# Designing a helical minibinder against a bacterial SH3 protein

The binder covers a surface formed by several strands, their adjoining loops and a short helical segment. Nonpolar side chains lie there beside glutamines, histidines, an arginine and exposed backbone groups. This surface belongs to the target, ligand-binding protein SH3 from Enterobacteriaceae, whose sequence here may represent a single domain.

Target sequence: MKAVSYPLQTTVKVIRDYRSAYPDPLTIREGERAQISHCDLQWRGWIWVTLESGKAGWAPQQLFTPVSAHQGVCQQPYCAHELTVQTGEQLTVHQSLNGWYLAEKADGDLGWVPQEHVAPV

Starting minibinder, 72 residues: MSQLEREAEEVLEDLLYFMERFAEVTRALRERAGEMSEFERQENRELAEQYASNIAQTAQLYAVALREIAAQ

Folding the sequences together gives this model.
Amino acid sequence: MKAVSYPLQTTVKVIRDYRSAYPDPLTIREGERAQISHCDLQWRGWIWVTLESGKAGWAPQQLFTPVSAHQGVCQQPYCAHELTVQTGEQLTVHQSLNGWYLAEKADGDLGWVPQEHVAPV
Amino acid sequence: MSQLEREAEEVLEDLLYFMERFAEVTRALRERAGEMSEFERQENRELAEQYASNIAQTAQLYAVALREIAAQ
């Protein structure tokens, strides 16, 4: 299994609350085919993905190889879970991608949080 | 303009954005490395790698979209 990026074990502190928008996050397997839609300009690098099951969500474009303008194949496992965090919380960062961190809360909850909502300790 | 053409234009805007960010970061590494700490240089190399990956994927998507527009 190819690692997506260099693991970064950095502690950051939440400087602005973030609330997860998606209680039932998209999960994608390696090799899974999906419909892809180019996303809105706010979160560049994130595409809207809809699986054959009808399940949909945001995913990093780097994980997909396009096979047509609206279809791609996922190149690695991915979960779209987002953290809900409060100002002052400390998180451990595991990955940085497209303006988001994949980070872990003290209770072990692992998910995405916008980089602009945190700062290095 | 067709829906596909509008979508292709959005992809192009992202491609140009990533190219500009990549150029900024790589220029900084080439011209201002002596003003950076080792940590800062490493962060900029990682960012450059990420933008390069975005460029590659976005350019591929743009090329596919253009081919499909031509086939309409």

All structures and binding effects described here are computed, and none has been tested by experiment.

The binder's first helix runs past target H38, R44 and H70. Its second reaches from target Y6 and L97, across Q61 and Q62, to P66, S68 and A69. Each variant is made from, and compared with, the best design so far, called the reference.

## L61K/E68Q

Comparing L61K/E68Q with the starting design, predicted binding favors the start. In the reference, binder L61 rests against target P66 and A69, while binder E68 touches target S68 and hydrogen-bonds to the A69 backbone. The variant cannot be placed reliably on the target. Putting a charged lysine against nonpolar residues is a plausible cost, but the effects of the two replacements cannot be separated. Neither is kept.

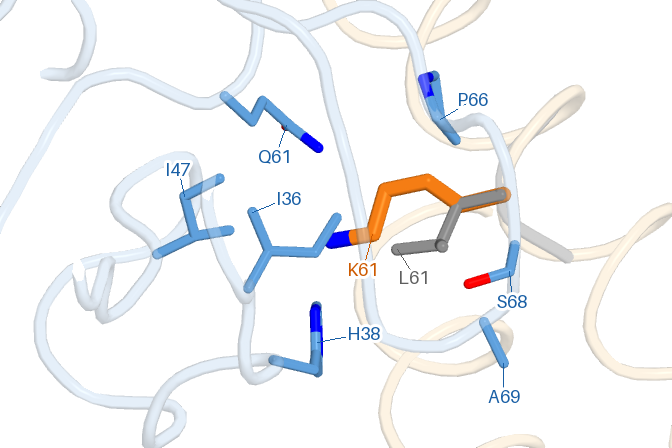
L61K, overlaid on the reference pose, with the old side chain gray, the new one orange and target residues including H38, P66 and A69 blue. Here and below, any dashes link polar atoms that lie close in one sampled model; a bond that most other predictions lack is treated as absent in the text.

## S53Y

S53Y seems to hurt predicted binding severely and is dropped. Binder S53, in the second helix, only grazes target Q62, yet tyrosine leaves the model without a dependable binding arrangement. The position may have too little room for an aromatic ring.

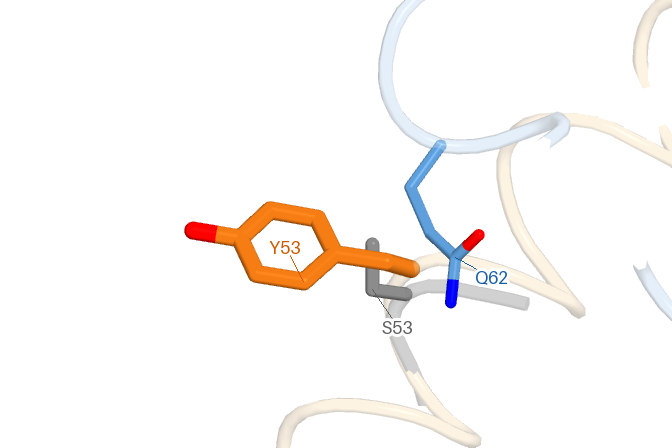
S53Y beside target Q62.

## E7Q/E68V

With E7Q/E68V, modeled binding gets worse, so the reference stands. Binder E7 hydrogen-bonds to target H70, and binder E68 to the backbone of neighboring target A69. Glutamine can still form hydrogen bonds, whereas the valine side chain cannot. The hold on this loop may weaken, although the variant's placement is uncertain and neither replacement can be blamed alone.

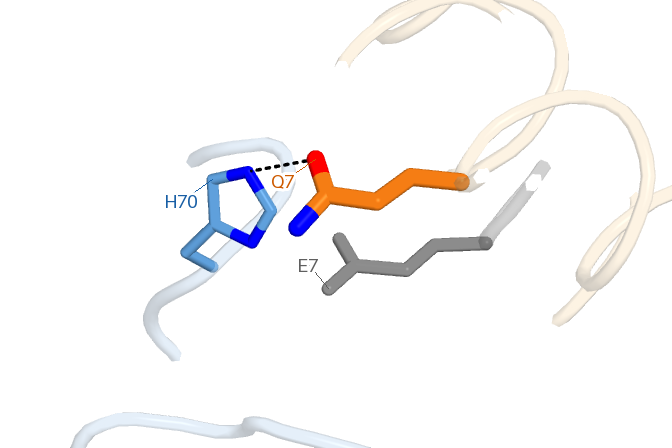
E7Q beside target H70.

## N54Q

For N54Q, predicted affinity falls sharply, and asparagine stays. Binder N54, in the second helix, hydrogen-bonds to target Q61, Q62 and N98. Glutamine offers the same amide on a chain one methylene longer, but yields no convincing complex. This suggests that the network depends on the amide's exact reach.

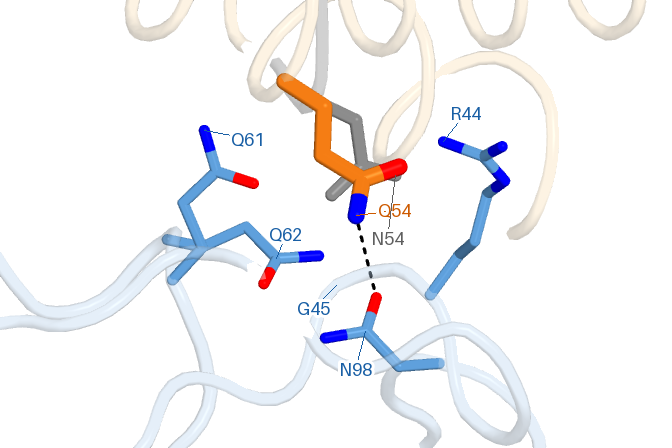
N54Q among target Q61, Q62 and N98.

## E10G

With E10G, the modeled complex seems about as tightly bound, and the reference is unchanged. Binder E10, in the first helix, has a backbone-mediated hydrogen bond with target H38, which glycine merely brushes. The glutamate side chain apparently contributes little.

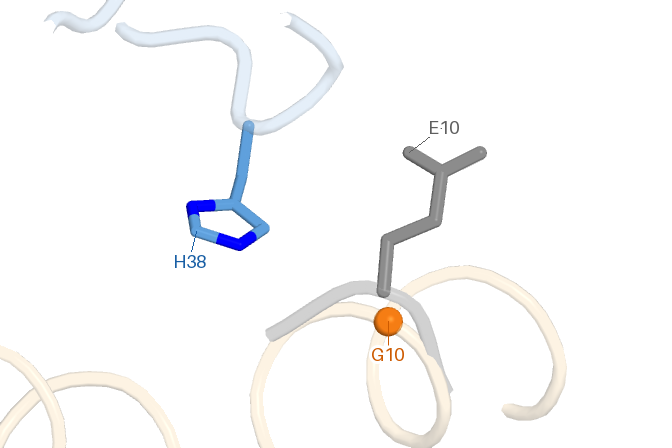
E10G beside target H38.

## V64S

V64S gives a binder predicted to be much looser than the reference, and is set aside. Binder V64 lies against target S68, on a strand. With serine, no reliable binding geometry emerges. A smaller, polar side chain may lose useful packing or support the helix less well, so even a modest contact deserves caution.

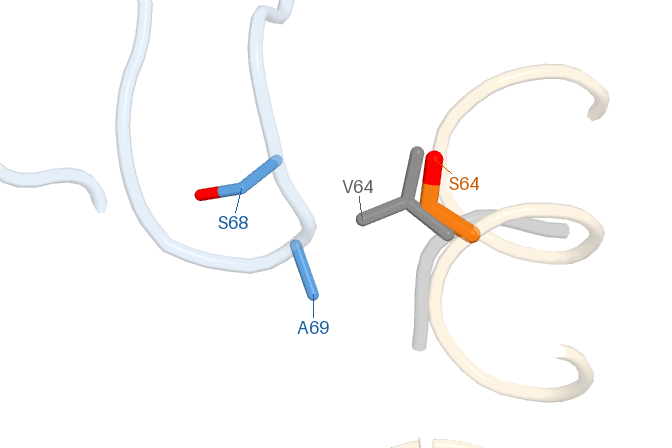
V64S near target S68 and A69.

## Q57F

Between Q57F and the reference, predicted binding strongly favors the variant. Binder Q57 lies against target Q61 and Q62 and hydrogen-bonds to the F64 backbone. Phenylalanine gives up that bond but settles among target I36, I47, Q61, F64 and P66. Binder S53 also gains closer contact with target Q62.

The ring probably covers a largely hydrophobic patch that glutamine leaves underused, and burying such a surface can outweigh a lost hydrogen bond. The Q57F variant becomes the reference.

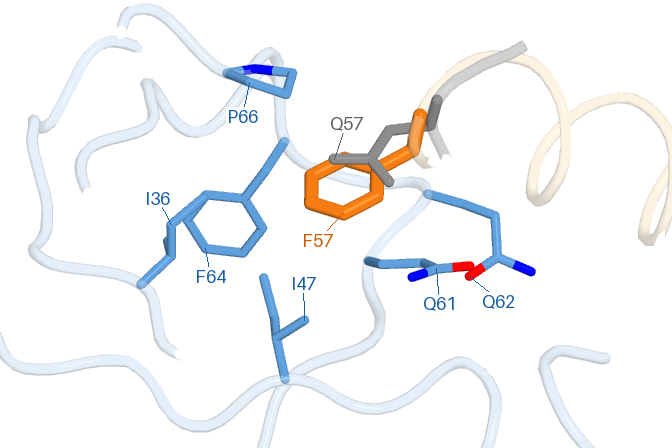
Q57F among target I36, I47, Q61, Q62, F64 and P66.

## L61F

L61F appears to weaken computed binding greatly, so leucine is retained. Like leucine, the new ring contacts target P66 and A69. It also reaches target H38, while binder D14 loses its packing against that histidine. The contacts do not fully explain so large a loss, although a second ring one helical turn from binder F57 may crowd the interface.

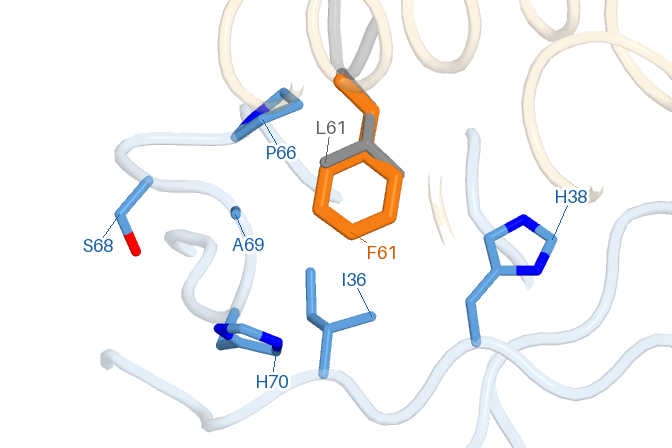
L61F near target H38, P66 and A69.

## E10H/E13N

As for E10H/E13N, predicted binding stays roughly where it is. Binder position 10 trades a faint contact with target H38 for one with D40, and binder position 13 remains at the fringe of target R44. Target H38 loses its contacts with binder V11 and D14 but gains others with binder E7 and L61. These shifts may offset each other, and the pair is not carried forward.

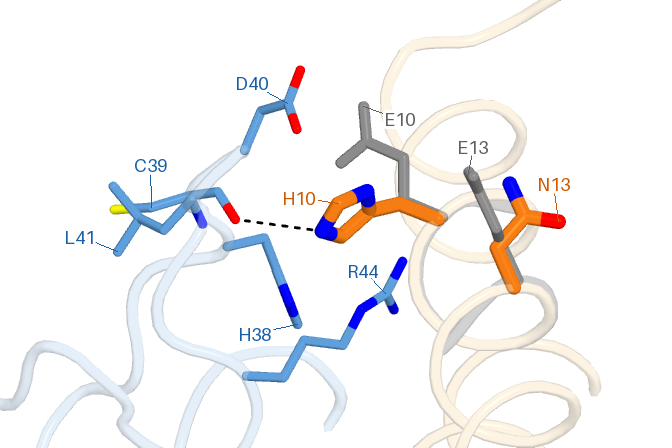
E10H/E13N near target H38, D40 and R44.

## Q50D

For Q50D, predicted affinity improves. Binder Q50 lies against target L97 and hydrogen-bonds to target S96 and the backbones of S96 and N98. Aspartate keeps a bond to the N98 backbone and gains one to target Q62, which in turn loses its bond to binder N54.

A short carboxylate may be better placed to accept hydrogen bonds from both the target's loop and its helical segment. The reference now carries Q50D/Q57F.

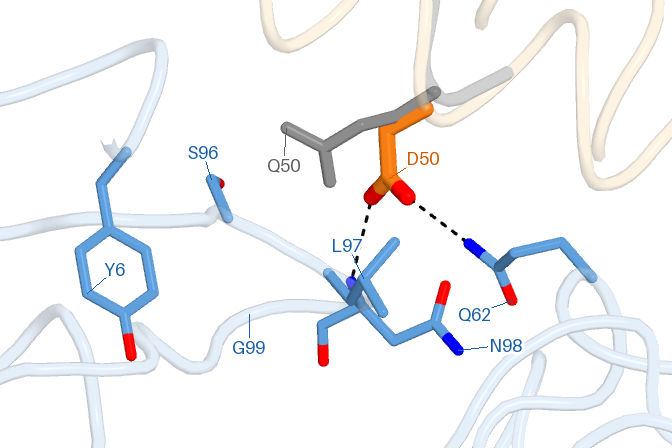
Q50D among target Q62, S96, L97 and N98.

## E10V

With E10V, the complex is expected to be about as tightly bound as before. Binder E10 only skims target C39 in this reference, whereas valine rests against target L41. The added nonpolar contact brings no evident benefit, consistent with a tolerant position at the rim. Glutamate remains.

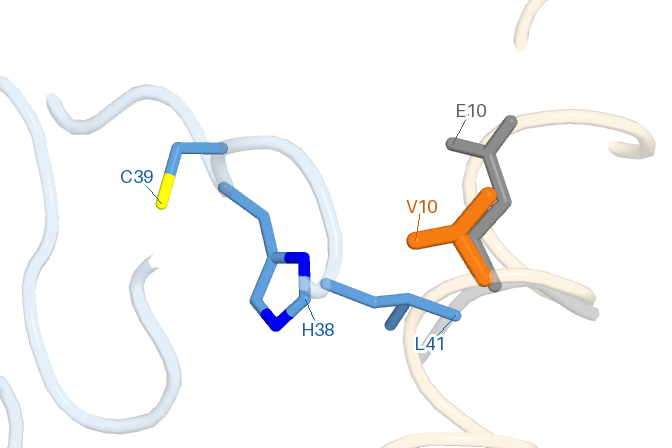
E10V near target H38, C39 and L41.

## S53G/A56R

S53G/A56R produces a binder predicted to be tighter than the reference. Binder A56 has no persistent partner, but arginine reaches the backbone of target Q62 and F64, where its guanidinium group can donate hydrogen bonds to carbonyl oxygens. Glycine at binder position 53 gives up most of serine's contact with target Q62, and binder T58 loses its bond to target Q61.

The new bonds may drive the gain, perhaps with glycine making room, but neither replacement is tested alone. Both join the reference.

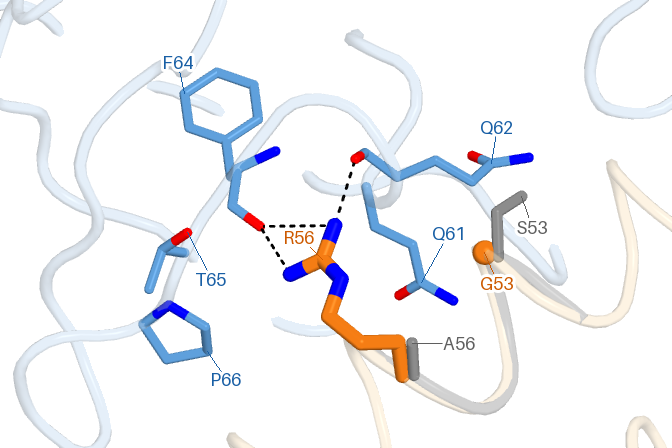
S53G/A56R near target Q62, F64 and T65.

## E43A

E43A against the reference is essentially a tie in predicted binding. Binder E43, in the second helix, makes only glancing contact with target Y101, and alanine has no lasting contact. There appears to be little to lose here, and the reference stands.

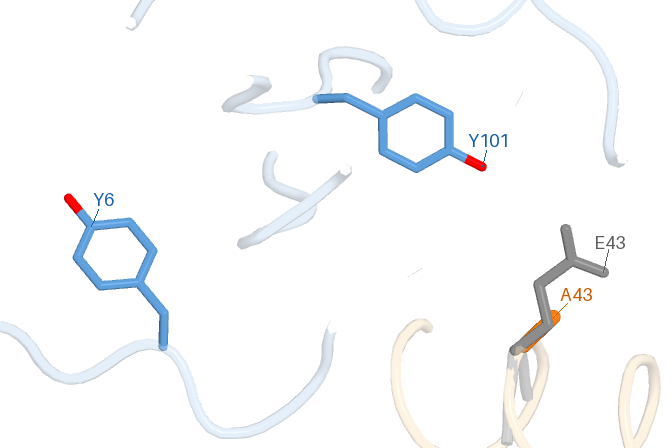
E43A near target Y6 and Y101.

## Y17D/L61Q

Y17D/L61Q seems to hurt modeled binding and is not kept. Binder Y17 lies against target R44. Aspartate forms a salt bridge instead, but binder R21 now brings its own positive charge close to that arginine. Binder L61 contacts target H38, P66 and A69, whereas glutamine only brushes I36, P66 and A69. Binder F57 also loses target I47, although binder T58 regains its bond to target Q61.

Poorer nonpolar packing and charge repulsion may together outweigh the new polar contacts. Each replacement's share is unknown.

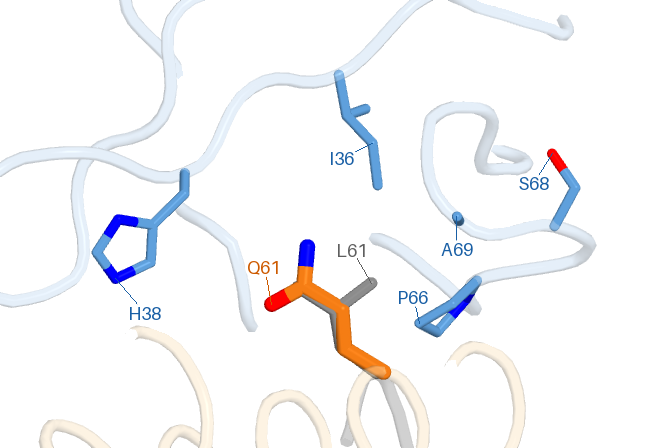
L61Q near target I36, H38, P66 and A69.

## E46W

For E46W, computed affinity is roughly maintained. Binder E46 scarcely reaches target Y6, while tryptophan spreads across target T10, V93, H94, S96 and Y101. Binder E13 and F39 also gain contacts with target L41 and V12, respectively. The contacts do not explain why this broader interface brings no advantage. The replacement is not adopted.

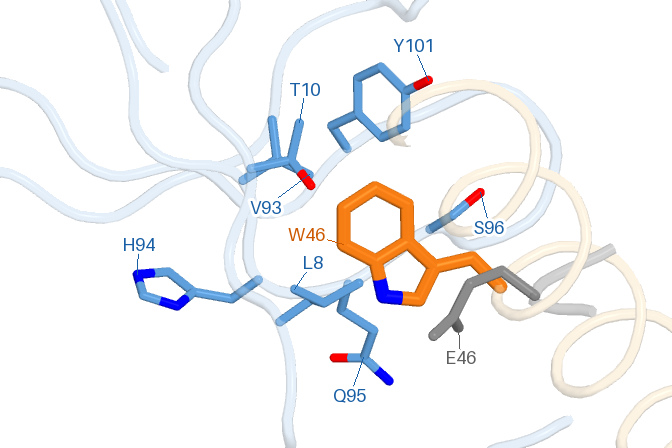
E46W among target T10, V93, H94, S96 and Y101.

## Q42S

With Q42S, predicted affinity is about the same, and the reference holds. Binder Q42 lightly touches the target's loop at P7, and the shorter serine has no consistent partner. Like its neighbor at position 43, this residue appears peripheral.

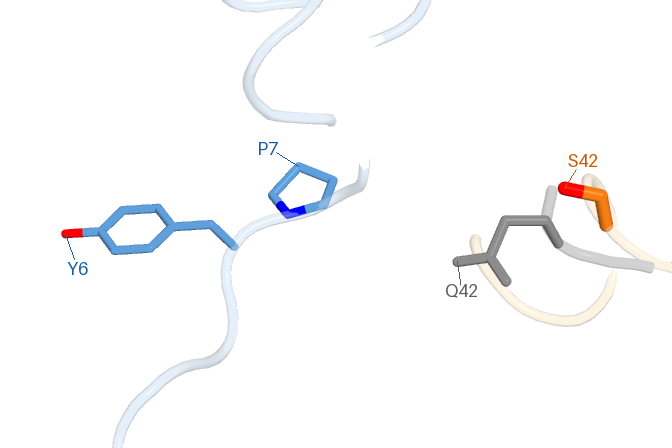
Q42S near target Y6 and P7.

## The final design: Q50D/S53G/A56R/Q57F

Best sequence of the series: MSQLEREAEEVLEDLLYFMERFAEVTRALRERAGEMSEFERQENRELAEDYAGNIRFTAQLYAVALREIAAQ

This design is predicted to bind far better than the start, and its interface is modeled with confidence. All the retained replacements lie in the second helix.

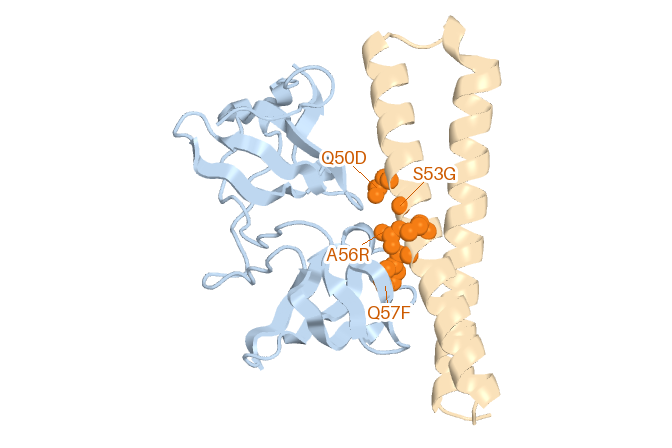
The final complex, with the target pale blue, the binder pale orange and side chains that differ from the start shown as orange spheres.

## What the target wants from a binder

The predictions favor a hydrophobic center bordered by well-placed polar groups. Phenylalanine at binder position 57 covers the patch around target I36, I47, F64 and P66, with leucine at binder position 61 and valine at 64 continuing the packing. Aspartate at 50 and asparagine at 54 supply short hydrogen-bonding side chains to the region of target Q61, Q62 and N98. Arginine at binder position 56, favored together with glycine at 53, reaches the target backbone.

Around this center, the favored design keeps binder D14, Y17 and F18 against target R44, and binder E7 and E68 at the target loop containing A69 and H70. Binder positions 10, 13, 42, 43 and 46 tolerate the replacements tried without a clear predicted gain.

The models argue against extra bulk at binder positions 53 and 61, a longer amide at 54 and serine at 64. Polar residues at 61 and loss of glutamate at 68 also look unfavorable, although that evidence comes only from paired replacements.